Designing a minibinder for cellular retinoic acid-binding protein 1

The target was cellular retinoic acid-binding protein 1.

Target sequence: MPADFNGKWTLESSDKFEDYLKTLNIDFATRKIAISLSQTKVIVQDGDKFDFKTLSTFRNYEHAFTVGVEWDEYTKGLDNRHVKSLVRWEGDTLVCTQKGEKCNRGWKHWIEGDKLYLELTCEDVICVQVFKRK

Starting binder sequence: GAEEREAVRQAMIEFVRERFMDKVRARLKAQGDPAAESDAAIEKIADPKVEKQRPKIKSLKGFVKVMRENFPN

Here is the predicted structure of the unmutated complex.
Amino acid sequence: MPADFNGKWTLESSDKFEDYLKTLNIDFATRKIAISLSQTKVIVQDGDKFDFKTLSTFRNYEHAFTVGVEWDEYTKGLDNRHVKSLVRWEGDTLVCTQKGEKCNRGWKHWIEGDKLYLELTCEDVICVQVFKRK
Amino acid sequence: GAEEREAVRQAMIEFVRERFMDKVRARLKAQGDPAAESDAAIEKIADPKVEKQRPKIKSLKGFVKVMRENFPN
């Protein structure tokens, strides 16, 4: 059975998120606010088509993609960069590469048990966030 | 330091302003009001709301409380 990401997921823990934001050149004040607020992810999955909404107290992010279809992504409200993004399956893991100015930029999502995992990578920093089903 | 704390406070105020601007814009759009397309008109409605909250935005706790009370989703 393919992995089922559908649902609402609340941030439970976050490791190295500020370090990740530093690699994106996010200013001091914004980083301190961002690391202090909780997040909810709302994922709608229909086969290989996804809609991800990240809801937080101060900013919301939304993006849609189809696995295997590269798109021009503008990371509006985060670091405001243009990247070429491509999501692939690696087993039951969604793996995104984000090609642009920053080296080794991307993310991975997978499910283990009842938890949703997010790995954020940029340069030499790996951030891991764990979400629980709401 | 003091400069860093003030920078964080100002950033929190600007985030509250952004959220009030978005809320006002959404209301005007739902009403079919062409003012929804004017940032200046939206700002005139949002600014008093921001100023009412400004004294409460001295810390992250105050900021979070303002955001939860005024933007509960």

All structures and outcomes here came from computed predictions, not from measurements.

The first step was Glu4→Leu in the binder's first helix, where the glutamate lay against target Phe28. Predicted binding was much weaker than for the starting design, which served as the reference. No reliable pose emerged, so contacts could not explain the loss, but this position may favor a polar side chain.

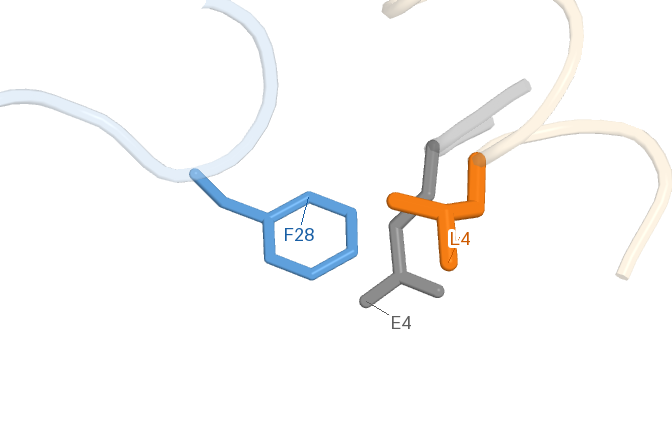
Glu4→Leu beside target Phe28, with the old side chain in gray, the new one in orange and the target in blue. Only one of the repeated predictions is pictured each time, with dashes for its possible hydrogen bonds; the discussion ignores those that don't recur across predictions.

Step two, Phe15→Trp, enlarged a first-helix ring that touched target Ile33, Phe58 and Arg59. The modelled interface deteriorated, and the binder's placement became uncertain. The indole may have been too bulky for the space between the target's helix and loop.

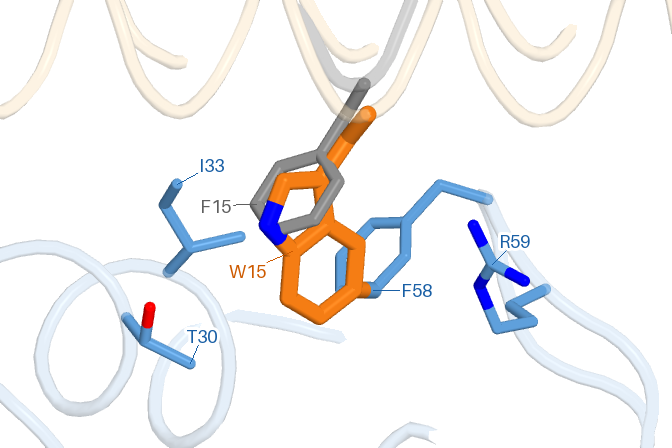
Phe15→Trp with target Thr30, Ile33, Phe58 and Arg59.

Step three, Phe15→Trp + Met67→His, paired that mutation with one in the third helix, where methionine rested on target Thr57. Predicted binding fell sharply, with no dependable pose. Since tryptophan alone had cost less, exchanging flexible methionine for a polar ring probably added to the damage.

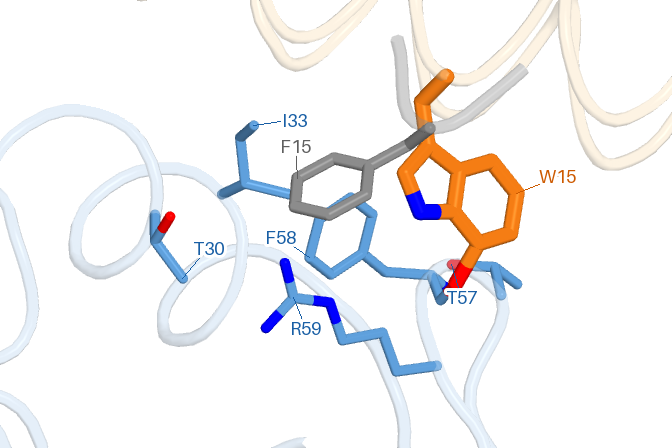
Phe15→Trp with target Thr30, Ile33, Thr57, Phe58 and Arg59.

In step four, Glu18→Lys reversed the charge of a first-helix residue that formed a salt bridge with target Arg59. Predicted binding was weaker. The complex could not be modelled confidently, but lysine would be expected to repel the arginine that glutamate had attracted.

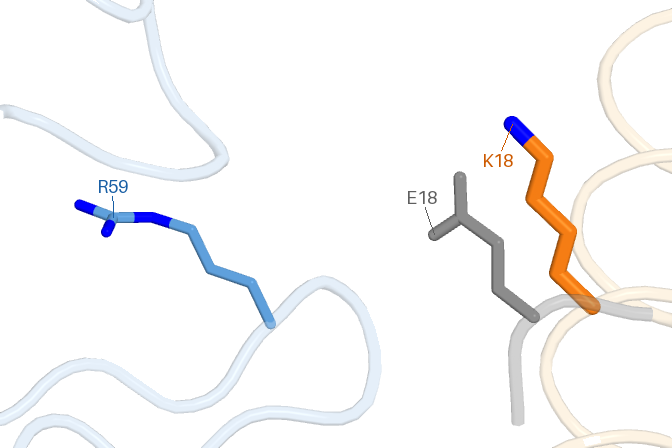
Glu18→Lys with target Arg59.

Step five combined Glu4→Leu + Met12→Arg + Phe15→Asp along the first helix, at positions that together covered target Phe28, Ile33, Phe58 and Arg59. The modelled interface deteriorated badly, leaving the pose in doubt. Charges beside the target's nonpolar Ile33 were plausibly costly, although Glu4→Leu had caused a large loss by itself.

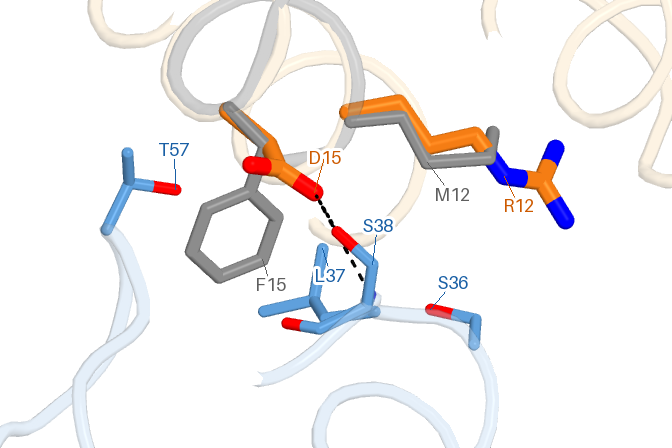
Phe15→Asp and Met12→Arg, with the old binder overlaid on the new pose, near target Ser36, Leu37, Ser38 and Thr57.

Step six, Lys49→Leu, changed a second-helix residue with no consistent target contact. Predicted binding was essentially unchanged, and the starting design remained the reference. Binder Phe15 picked up target Thr30, but the leucine found no steady partner, suggesting that it lay outside the interface.

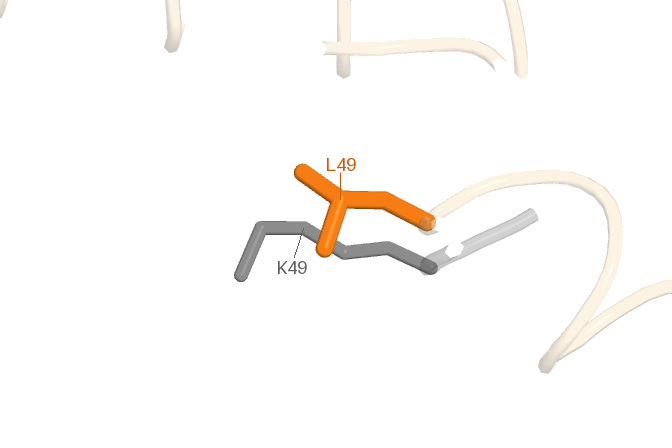
Lys49→Leu, with no target residue near enough to draw.

Step seven was Phe63→Tyr in the third helix, where the ring sat against target Ile33 and Leu37. The modelled interface improved, and this variant became the reference. Tyrosine lay against target Thr57 and hydrogen-bonded to its backbone, while binder Val8 gained target Ile33 and binder Phe15 gained target Thr30. The added hydroxyl probably anchored the ring to the loop, where backbone groups are often available for bonding.

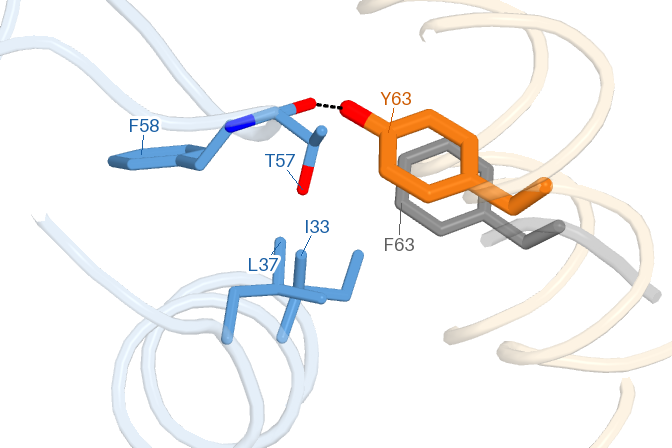
Phe63→Tyr with target Ile33, Leu37, Thr57 and Phe58.

Step eight made Arg19→Glu in the first helix. In the reference, this arginine only grazed the target loop from Ser56 to Asn60. Predicted binding weakened. Glutamate just brushed target Phe58, and binder Tyr63 lost its packing against target Thr57, although binder Val8 and Val64 gained target Lys32 and Thr57, respectively. The longer arginine may have helped seat the loop.

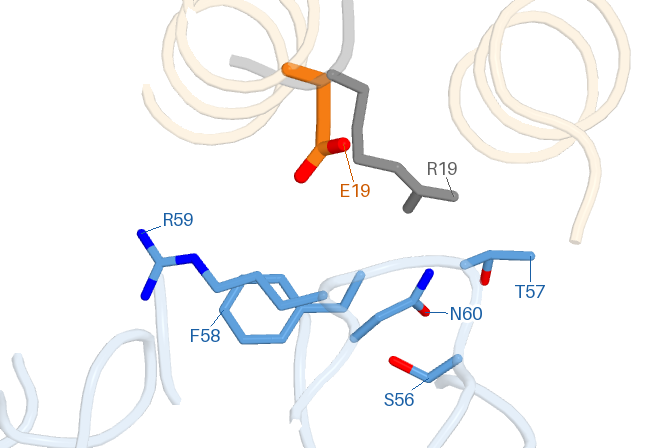
Arg19→Glu with the target loop from Ser56 to Asn60.

Step nine introduced Val8→Ile + Phe15→Leu + Leu60→Phe. In the first helix, valine had touched target Ala29 and Ile33, and phenylalanine target Thr30, Ile33, Phe58 and Arg59; the third-helix leucine had touched target Ile33. Predicted binding was stronger, and all three mutations entered the reference. Binder Ile8 spanned target Phe28, Ala29, Lys32 and Ile33, binder Leu15 kept its predecessor's partners except Thr30, and binder Phe60 met target Ser36. Fuller coverage of the target helix may have helped, but no mutation could be credited separately.

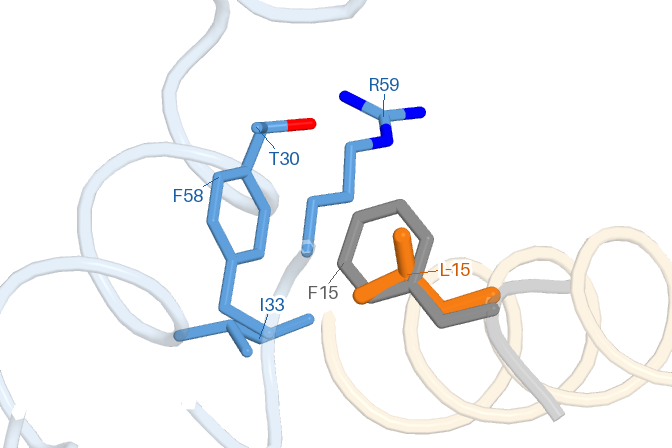
Phe15→Leu with target Thr30, Ile33, Phe58 and Arg59.

Step ten, Ala7→Ser + Ala11→Leu, changed first-helix residues facing target Ala29, which binder Ala7 skimmed and binder Ala11 pressed against. The modelled interface became much worse. Serine lightly touched target Phe28 and Ala29, while leucine reached target Ala29, Thr30 and Ile33. The wider contact did not explain the loss; leucine may have crowded the helices, or serine may have made the binder's helix less stable.

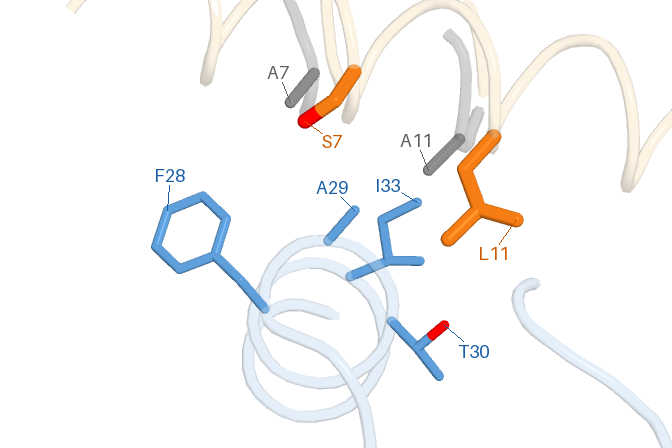
Ala7→Ser and Ala11→Leu with target Phe28, Ala29, Thr30 and Ile33.

In step eleven, Val64→Ile extended a third-helix side chain that scarcely reached target Leu37 and Thr57. Predicted binding held about level, so the reference stayed. Isoleucine settled against target Leu37, apparently too small a gain to matter.

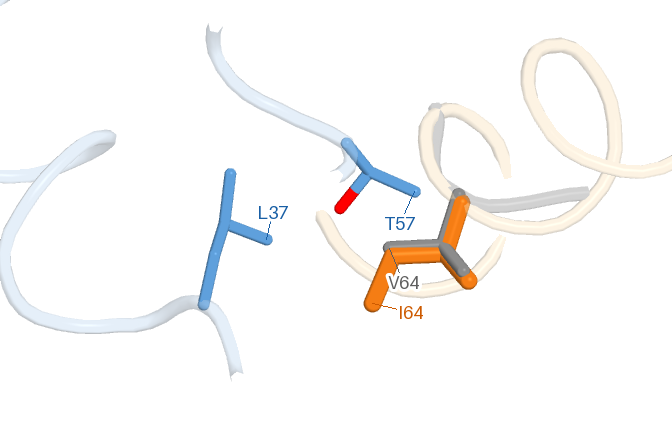
Val64→Ile with target Leu37 and Thr57.

Step twelve was Phe60→Arg + Asn73→Ser. The third-helix phenylalanine rested on target Ser36, and the binder's terminal asparagine grazed target Leu55. The modelled interface improved, and both mutations were carried forward. Arginine lay along target Ser36 and Leu37, while serine had no lasting contact. A long side chain with a charged tip plausibly suited this partly polar, partly greasy patch, though neither mutation was tested alone.

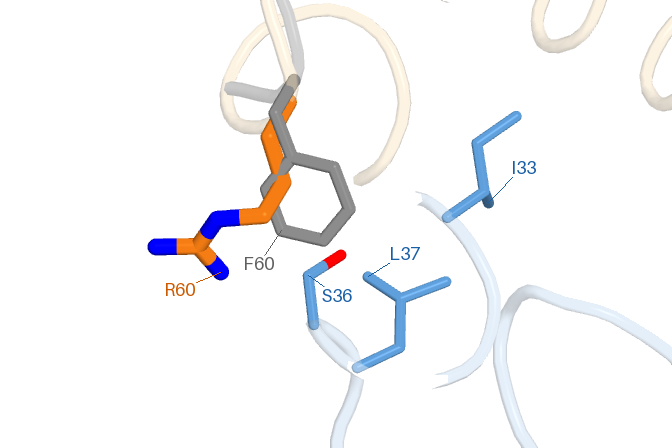
Phe60→Arg with target Ile33, Ser36 and Leu37.

Step thirteen brought Ala11→Val + Glu18→Gln + Arg19→Ile to the first helix. Alanine had touched target Ala29, glutamate had paired with target Arg59, and arginine had hydrogen-bonded to the backbone of target Ser56. Predicted binding was far weaker, and no trustworthy pose remained. Removing the glutamate's charge, removing the hydrogen-bond donor and enlarging the alanine could each have contributed.

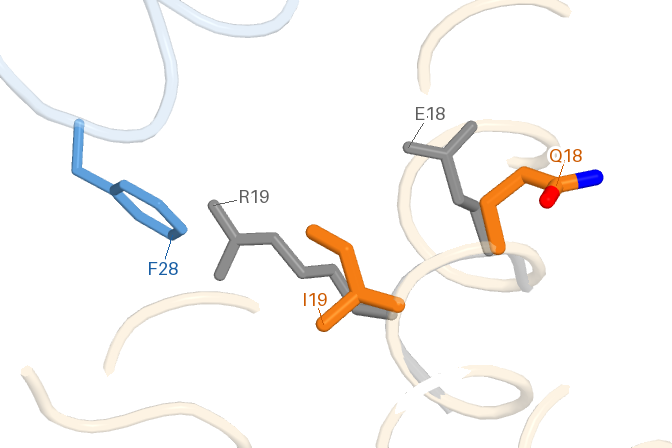
Arg19→Ile and Glu18→Gln, with the old binder overlaid on the new pose and target Phe28 drawn.

Step fourteen, Tyr63→Ala, removed the third-helix side chain that leaned on target Thr57 and bonded to its backbone. The modelled interface deteriorated severely. Binder Ala63 and Met67 now touched target Phe58, and binder Val64 met target Thr57. Binder Arg19 moved its hydrogen bond from the backbone of target Ser56 to that of Phe58, and binder Arg60 lost target Leu37. This rearrangement apparently could not replace the tyrosine's hold on the loop.

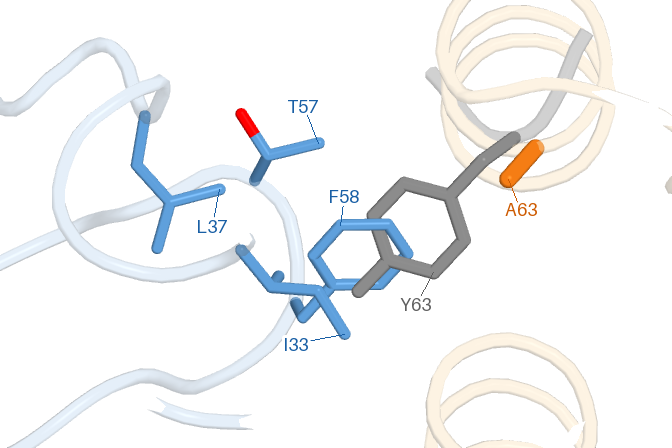
Tyr63→Ala with target Ile33, Leu37, Thr57 and Phe58.

Step fifteen, Glu4→Met + Ala11→Tyr + Arg60→Asn, replaced first-helix residues touching target Phe28 and Ala29 and the third-helix residue touching target Ser36 and Leu37. Predicted binding dropped steeply. Without a reliable pose the cause stayed unclear, though a tyrosine would probably struggle to fit the alanine's space.

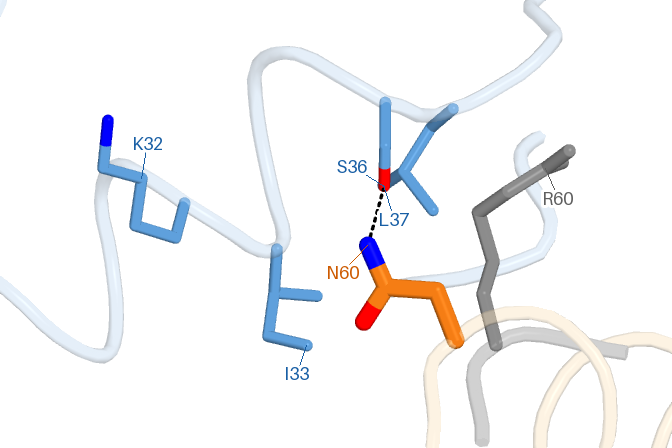
Arg60→Asn with target Lys32, Ile33, Ser36 and Leu37.

Step sixteen was Ile8→Glu + Tyr63→Phe. The first-helix isoleucine had covered target Phe28, Ala29, Lys32 and Ile33, and the tyrosine had bonded to the backbone of target Thr57. The modelled interface was much poorer, and the binder could not be placed with confidence. Putting a charge on a largely nonpolar patch and deleting the hydroxyl were both plausible causes.

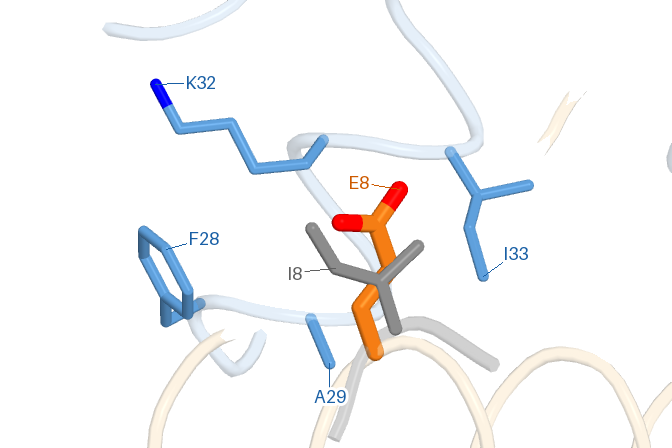
Ile8→Glu with target Phe28, Ala29, Lys32 and Ile33.

The best design overall came from step twelve. It carried Val8→Ile + Phe15→Leu + Leu60→Arg + Phe63→Tyr + Asn73→Ser relative to the start, and its predicted binding was much stronger, with a confidently modelled interface.

Final binder sequence: GAEEREAIRQAMIELVRERFMDKVRARLKAQGDPAAESDAAIEKIADPKVEKQRPKIKSRKGYVKVMRENFPS

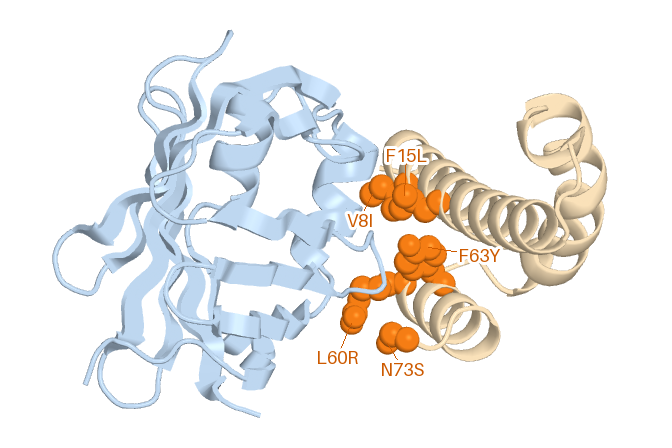
The whole final complex, with the target in pale blue, the binder in pale orange and side chains that differ from the start as orange spheres.

Against the target helix, the predictions favored a closely fitted nonpolar face: binder Ile8 across target Phe28, Ala29, Lys32 and Ile33, a small binder Ala11 opposite target Ala29, and binder Met12 and Leu15 on target Ile33, with the leucine also reaching target Phe58 and Arg59. Beside target Phe28, however, they preferred binder Glu4 to leucine.

Along the target loops, they favored side chains that offered polar groups as well as packing. Binder Tyr63, bonded to the backbone of target Thr57, had the clearest support. Around it, binder Glu18 paired with target Arg59, binder Arg19 bonded to the loop backbone, binder Met67 gave target Thr57 a flexible nonpolar neighbor, and binder Arg60 lay over target Ser36 and Leu37.

The predictions disfavored tryptophan at binder position 15, charge reversal at 18 or 19, and removal of the ring at 63. Designs with larger residues at binder position 11, or charges at 8, 12 or 15, also fared poorly, though those mutations were only ever tried alongside others.